# Editing a minibinder against an archaeal HEPN domain

The binder covers a mostly helical face of a HEPN domain-containing protein from Archaea, along with neighbouring loops and a short strand. This surface mixes basic side chains with aromatic rings.

Target sequence: MNIEQCLEQGLLVKAKAELEKAKSSIEMARHKLELAEAEFDHGLFESAVISSYASMFHSARALLFKDGFKERSHFAVYVYVNEEYSARLERKYLNEFNSLRLQRHELMYGLERNAEVQESSADTTIKMAKGFLEAVKKMLQENNSKRKKTI

Starting binder, 91 residues: VPPSSKAIILRLIFEFLKLLYKLVKNGDFKEALIVLAKIRQLMQQMFEEDENEDGSGGGSSAFSSAEMDNILDQIENEADDIEIEILAAQQ

Structure prediction before any mutation:
Amino acid sequence: MNIEQCLEQGLLVKAKAELEKAKSSIEMARHKLELAEAEFDHGLFESAVISSYASMFHSARALLFKDGFKERSHFAVYVYVNEEYSARLERKYLNEFNSLRLQRHELMYGLERNAEVQESSADTTIKMAKGFLEAVKKMLQENNSKRKKTI
Amino acid sequence: VPPSSKAIILRLIFEFLKLLYKLVKNGDFKEALIVLAKIRQLMQQMFEEDENEDGSGGGSSAFSSAEMDNILDQIENEADDIEIEILAAQQ
Repeated sequence: MNIEQCLEQGLLVKAKAELEKAKSSIEMARHKLELAEAEFDHGLFESAVISSYASMFHSARALLFKDGFKERSHFAVYVYVNEEYSARLERKYLNEFNSLRLQRHELMYGLERNAEVQESSADTTIKMAKGFLEAVKKMLQENNSKRKKTI
Repeated sequence: VPPSSKAIILRLIFEFLKLLYKLVKNGDFKEALIVLAKIRQLMQQMFEEDENEDGSGGGSSAFSSAEMDNILDQIENEADDIEIEILAAQQ
């Protein structure tokens, strides 16, 4: 599924660009990352992965708000950034974002069986969420600088 | 054949989402948070019914695994939007 199909199905909606919402989304991403780190430090590795995904989601959603879109699904956020930002975001971040989007349903709603989140996996996921947040913040800062210089 | 437990639960989730939007618009935030918690409980129950439906661990639900993920993604997005709106209104 692509951006056009998401728009046709109502999973994405065109809206006015809202830079203040983009900033608020970045702050939410930072808070979720801090939560993930605290959960990790207390041995709550499943929760840390869920919170790390939430950080990545809010980081990605900031780009939608900047570009004048409103999503109606977590899937639509992935579709948008994967199509529009694949040249500017490292593939490893986009792949991790989509993988965690699916994995989190098992972590949040699934029955615990023989699958536990390992400490090393949670640590790696937190580092990926940090890198993703910083990459998105950098893009937002560069865009603001260009707008000011154009005036 | 009666509708599956998952179909019944999904319908309840959508009715509670309608109620949640009304409560938020009215400023009834304590009640809205209670309804939001109920929606999340129903999502947990819906996921558990999918895993237990035939006892084989296979997907024998009314929804494929991909369809279930897409439904959860949409419901979770609505819940996240409402939670952010509640938090913003409370400052």

Binder helix 2 lies against target Y109, G110 and L111, while helix 3 runs from target H105 past R104 and H74 to R61. Every structure and binding outcome here is predicted, and none is measured.

## Step 1: L36M and E48Q

The binder with L36M and E48Q is predicted to outbind the starting design. Both sit in helix 2, where position 36 makes no lasting target contact with either side chain. Q48 keeps the glutamate's contact with target L111 and adds a hydrogen bond to the Y109 backbone. An amide can donate to a carbonyl where a carboxylate cannot, which may explain the gain. Both edits carry forward.

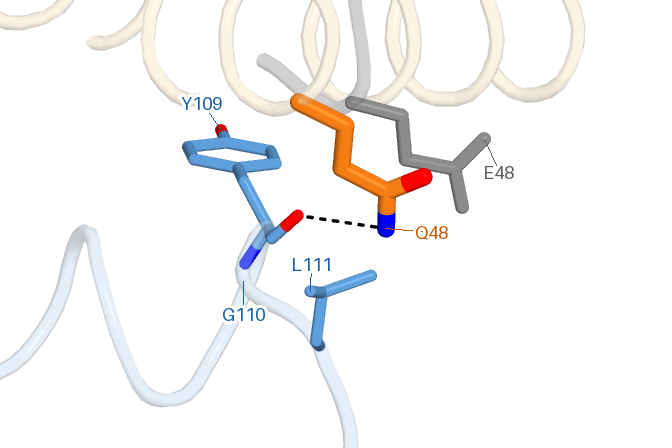
E48Q beside target Y109, G110 and L111, with the old side chain gray, the new one orange and target residues blue. Only one of the repeated predictions is pictured each time, with dashes for its possible hydrogen bonds; the discussion ignores those that don't recur across predictions.

## Step 2: F47L and D81E

F47L with D81E is expected to weaken binding sharply. Binder F47, in helix 2, rests against target H105, E106, Y109 and G110, while D81, in helix 3, forms salt bridges with target R61 and K70. The variant cannot be placed reliably, so the smaller hydrophobe and the longer acid remain equal suspects. Neither is kept.

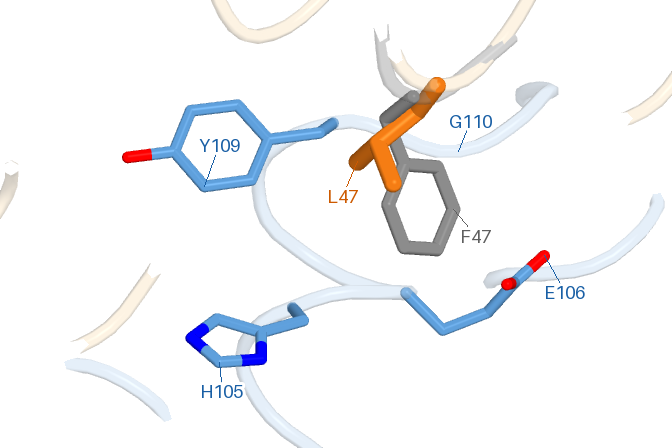
F47L laid onto the earlier design's pose, near target H105, E106, Y109 and G110.

## Step 3: Q44M and D73Y

Against the best design so far, Q44M with D73Y greatly lowers predicted affinity. Binder Q44 leans on target Y109. Binder D73, in helix 3, pairs with target R101 and R104 and hydrogen-bonds to H105 and the F75 backbone. No dependable pose emerges, but a bulky, neutral tyrosine seems ill suited to that basic site. Both edits are dropped.

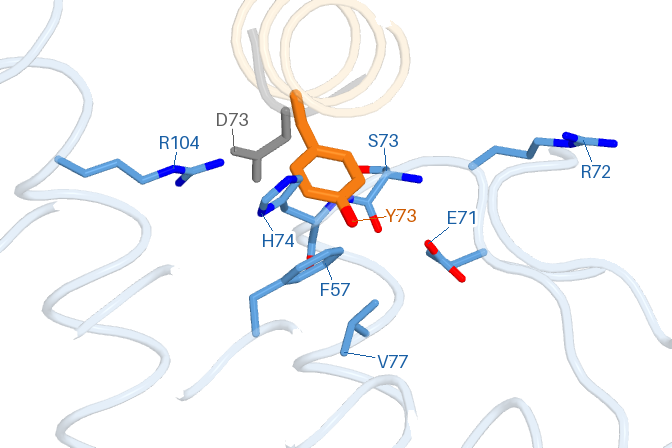
D73Y laid onto the earlier design's pose, near target S73, H74 and R104.

## Step 4: Q44E and F47V

The binder with Q44E and F47V is predicted to underperform the best design so far. E44 still meets target Y109, but V47 retains only Y109 from the ring's broad footprint, and binder Q48 loses its backbone hydrogen bond. New helix 3 contacts with target S24, F57 and H58 apparently do not compensate. The cost cannot be assigned to either edit, and both are discarded.

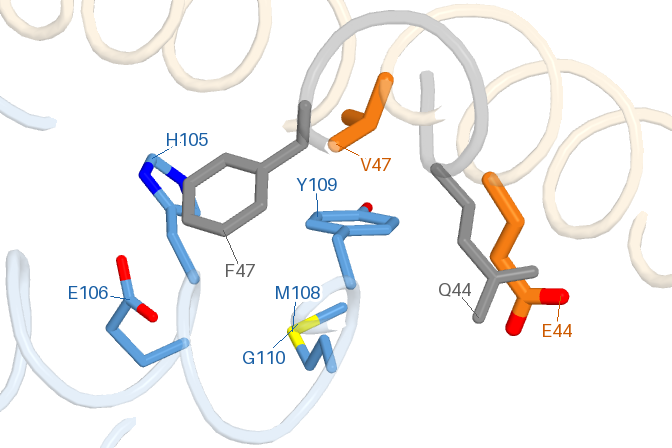
F47V and Q44E beside target H105, E106, Y109 and G110.

## Step 5: F47Y and D73W

F47Y with D73W is expected to weaken binding severely, and the pair is set aside. The modelled placement is too uncertain to read. Tryptophan removes the charge facing target R101 and R104 and adds considerable bulk, a plausible cause that leaves the effect of the new hydroxyl at binder position 47 unknown.

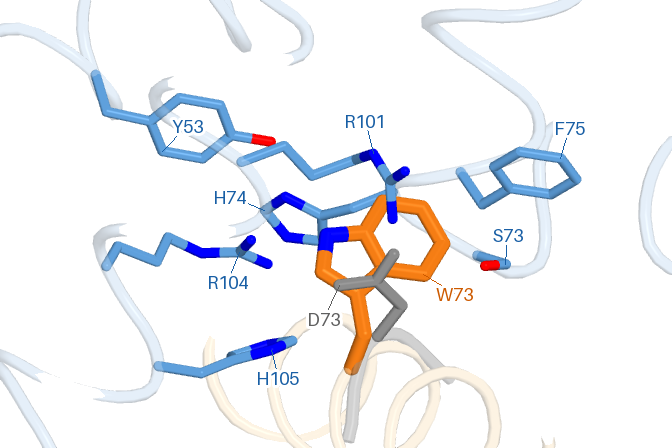
D73W laid onto the earlier design's pose, among target H74, F75, R101, R104 and H105.

## Step 6: I84L and L87F

Relative to the best design so far, I84L with L87F raises predicted affinity. The original side chains, near the end of helix 3, only graze the target. L84 now settles against target K21, S24, M28 and F65, and F87 against E27, M28 and H31. Fuller burial around M28 is the likely benefit. Both edits carry forward.

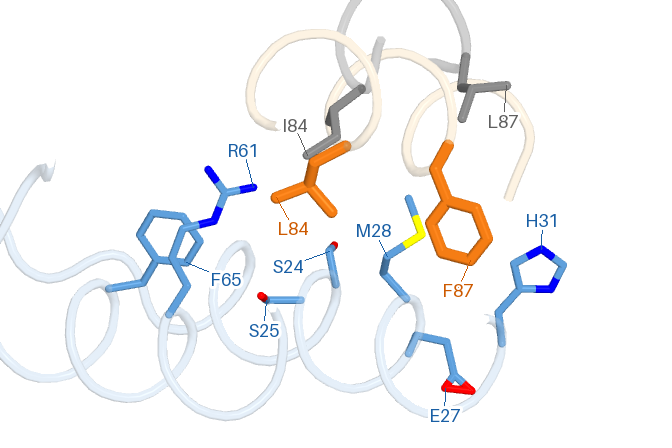
I84L and L87F against target S24, E27, M28, H31 and F65.

## Step 7: L72A and D73E

The binder with L72A and D73E is predicted to fall short of the best design so far. In helix 3, alanine gives up leucine's contact with target Y109 and only brushes H105. E73 keeps the R104 salt bridge but loses the bonds to target R101, H105 and F75, suggesting that length matters as well as charge. Binder F47 also loses contacts. Neither edit stays.

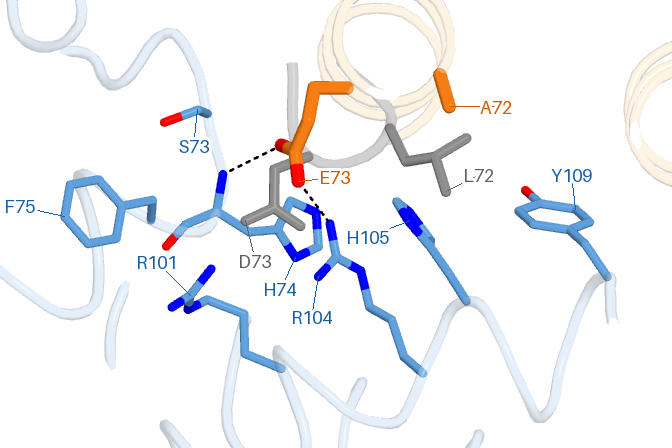
D73E and L72A near target H74, R101, R104, H105 and Y109.

## Step 8: D73L and E76H

D73L with E76H is expected to weaken binding greatly. Binder E76 forms a salt bridge with target R104 and hydrogen bonds with H105 and Y109, so these edits remove both acids paired with R104. That probably explains why no convincing complex is found. Both are dropped.

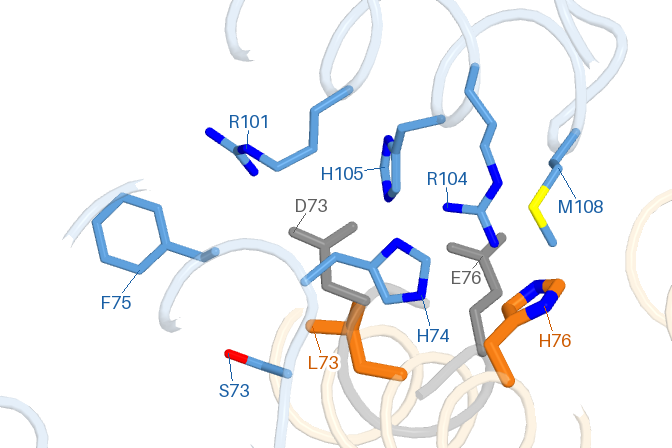
D73L and E76H laid onto the earlier design's pose, near target R101, R104 and H105.

## Step 9: Q74S and D81N

With the best design so far as the baseline, Q74S with D81N leaves predicted affinity about level. In helix 3, S74 loses contact with target L11. N81 trades the R61 and K70 salt bridges for a hydrogen bond to R61, but also removes a charge close to target E71, so the effects may offset. The pair is not adopted.

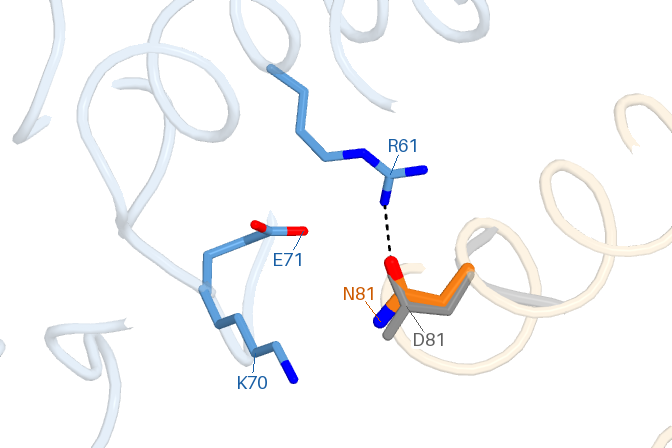
D81N beside target R61, K70 and E71.

## Step 10: Q48E and Q74E

The binder with Q48E and Q74E is predicted to underperform the best design so far. Binder Q48 hydrogen-bonds to the backbone of target Y109 and G110 and touches L111, whereas glutamate holds none of these, consistent with losing a donor. E74 only skims target L11, R72 and S73, and binder F47 leaves H105 and E106. Both edits are discarded.

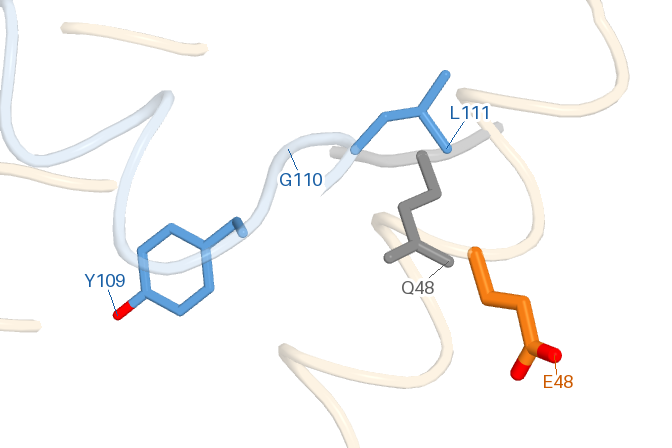
Q48E beside target Y109, G110 and L111.

## Step 11: N52S and D69S

N52S with D69S is expected to leave binding much as it is. Binder N52, in helix 2, has only a faint contact with target L111 to lose. In helix 3, S69 gives up the aspartate's hydrogen bond to target H105, which therefore looks dispensable. Neither edit is taken up.

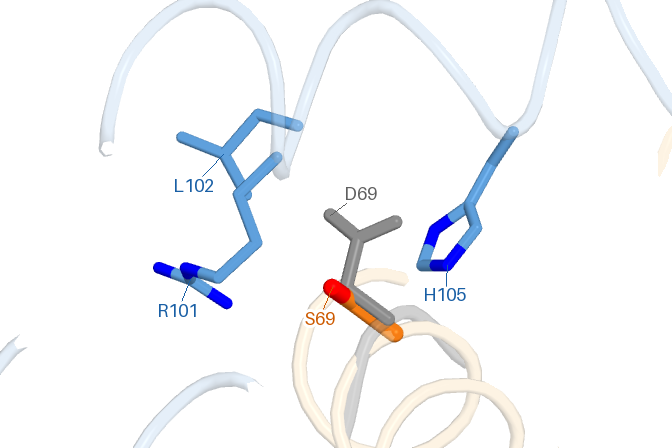
D69S near target R101, L102 and H105.

## Step 12: D80T and E83W

Against the best design so far, D80T with E83W lowers predicted affinity steeply. In helix 3, D80 touches target F57 and hydrogen-bonds to H74, while E83 lies on M28 and pairs with K32. Lost charge or added bulk could be responsible, but there is no trustworthy pose to tell which. Both are dropped.

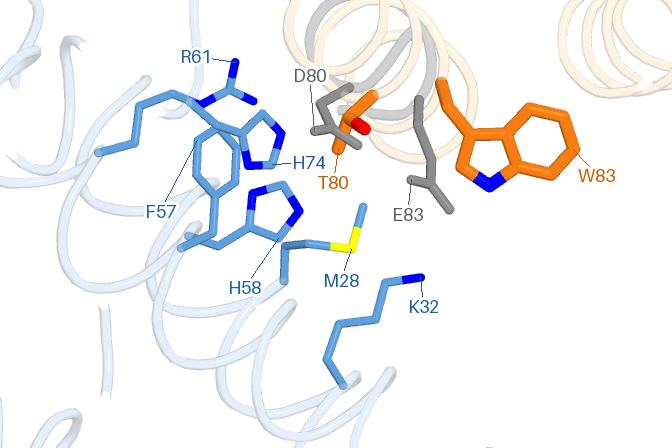
D80T and E83W laid onto the earlier design's pose, near target M28, K32, F57 and H74.

## Step 13: R40E and Q48E

The binder with R40E and Q48E is predicted to trail the best design so far. In helix 2, position 40 loses only glancing contact with target M108 and Y109. E48 again lets go of the target loop, and binder F47 again leaves H105 and E106. The repeat points to Q48E, though it is never tested alone. Neither edit stays.

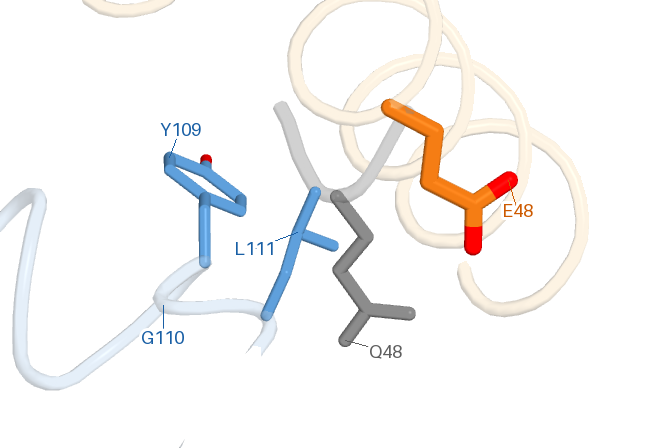
Q48E next to target Y109, G110 and L111.

## Step 14: Q44K and N77S

Q44K with N77S is expected to improve binding. K44 lies against target Y109 as glutamine does. In helix 3, S77 keeps the asparagine's hydrogen bond to target E71 and adds one to its backbone, while binder E78 gains a salt bridge with target R72. The smaller serine may let the helix sit more snugly, although lysine could also contribute. Both edits carry forward.

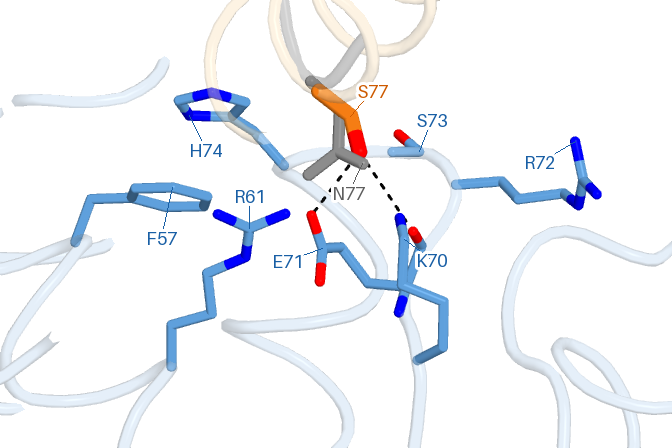
N77S beside target K70, E71, R72 and S73.

## Step 15: M43L and S65M

Relative to the best design so far, M43L with S65M greatly lowers predicted affinity. L43, in helix 2, still meets target Y109, and M65, in helix 3, newly reaches L111. Binder F47 shifts from H105 and E106 toward L111, and Q48 loses its bond to the Y109 backbone. These changes do not readily explain so large a drop. Both edits are discarded.

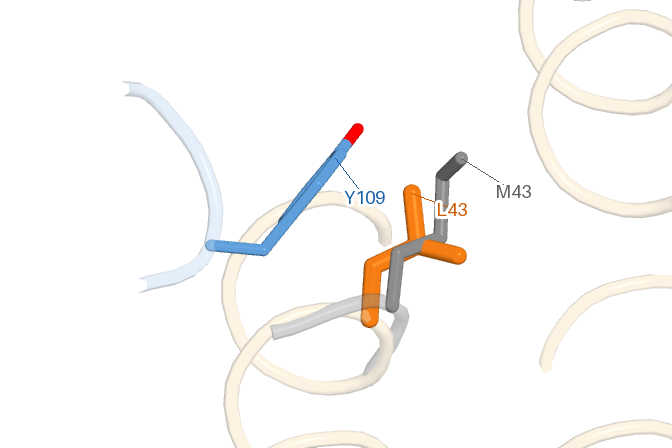
M43L beside target Y109.

## Step 16: V1Q and A88E

The binder with V1Q and A88E is predicted to roughly match the best design so far. Position 1 stays clear of the target. At the end of helix 3, E88 turns a slight touch on target S24 into a hydrogen bond and adds a salt bridge with K21. Exposed polar contacts compete with water, which may explain the lack of gain. The pair is not kept.

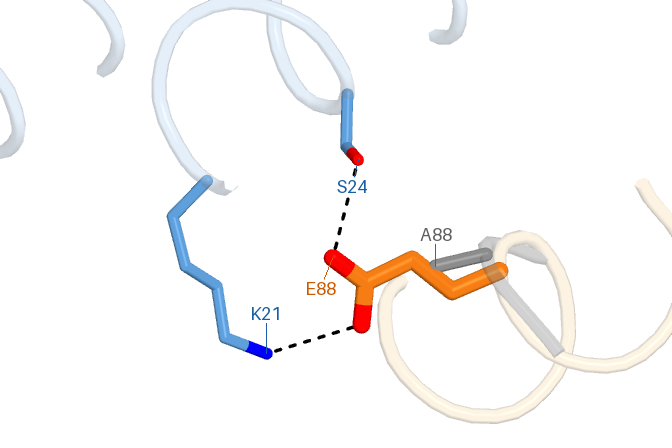
A88E beside target K21 and S24.

## Step 17: F47V and D69S

F47V with D69S is expected to leave binding about the same. V47 loses target H105, E106 and G110 but keeps Y109 and picks up L111, while S69 preserves a hydrogen bond to H105. Binder S65 and M68 gain contacts with target E112 and L111. These may compensate, so valine appears tolerable in some settings. Neither edit is adopted.

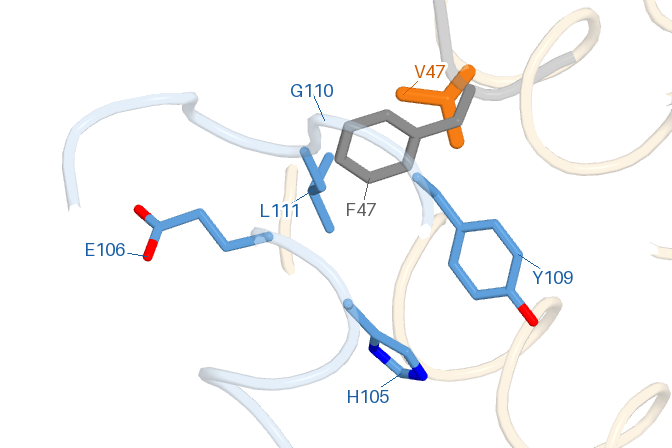
F47V among target H105, E106, Y109, G110 and L111.

## The resulting design

The best design comes from step 14 and carries L36M, Q44K, E48Q, N77S, I84L and L87F. It is predicted to bind far better than the start, with a confidently modelled interface.

Final sequence: VPPSSKAIILRLIFEFLKLLYKLVKNGDFKEALIVMAKIRQLMKQMFQEDENEDGSGGGSSAFSSAEMDNILDQIESEADDIELEIFAAQQ

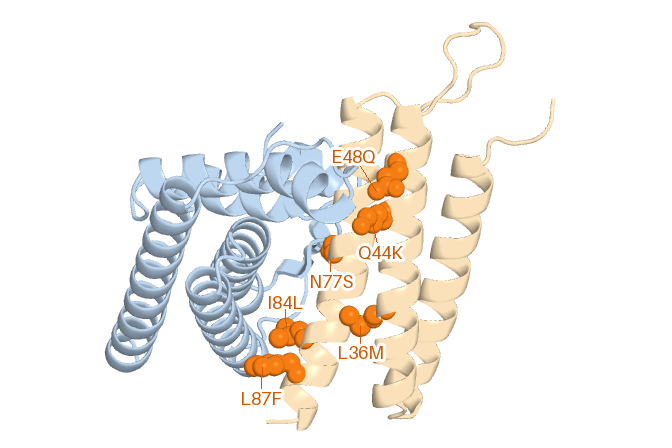
The whole final complex, with the target pale blue, the binder pale orange and side chains that differ from the start as orange spheres.

## What this target wants

The predictions favor acids at binder positions 73 and 76, facing target R104 and H105, with aspartate at 73 also reaching R101. Around target Y109, they favor binder M43, K44, F47 and L72 for packing, plus an amide at 48 to bond with the backbone. Further along helix 3, they favor a small hydroxyl at 77 beside target E71, acids at 80 and 83, and hydrophobic L84 and F87 over target M28.

Binder positions 52, 69, 74 and 81 tolerate small polar replacements, and phenylalanine at 47 is not always required. The predictions argue against replacing D73, placing glutamate at 48, and combining F47L with D81E or M43L with S65M. Because every edit comes paired with another, these single-position preferences remain inferences.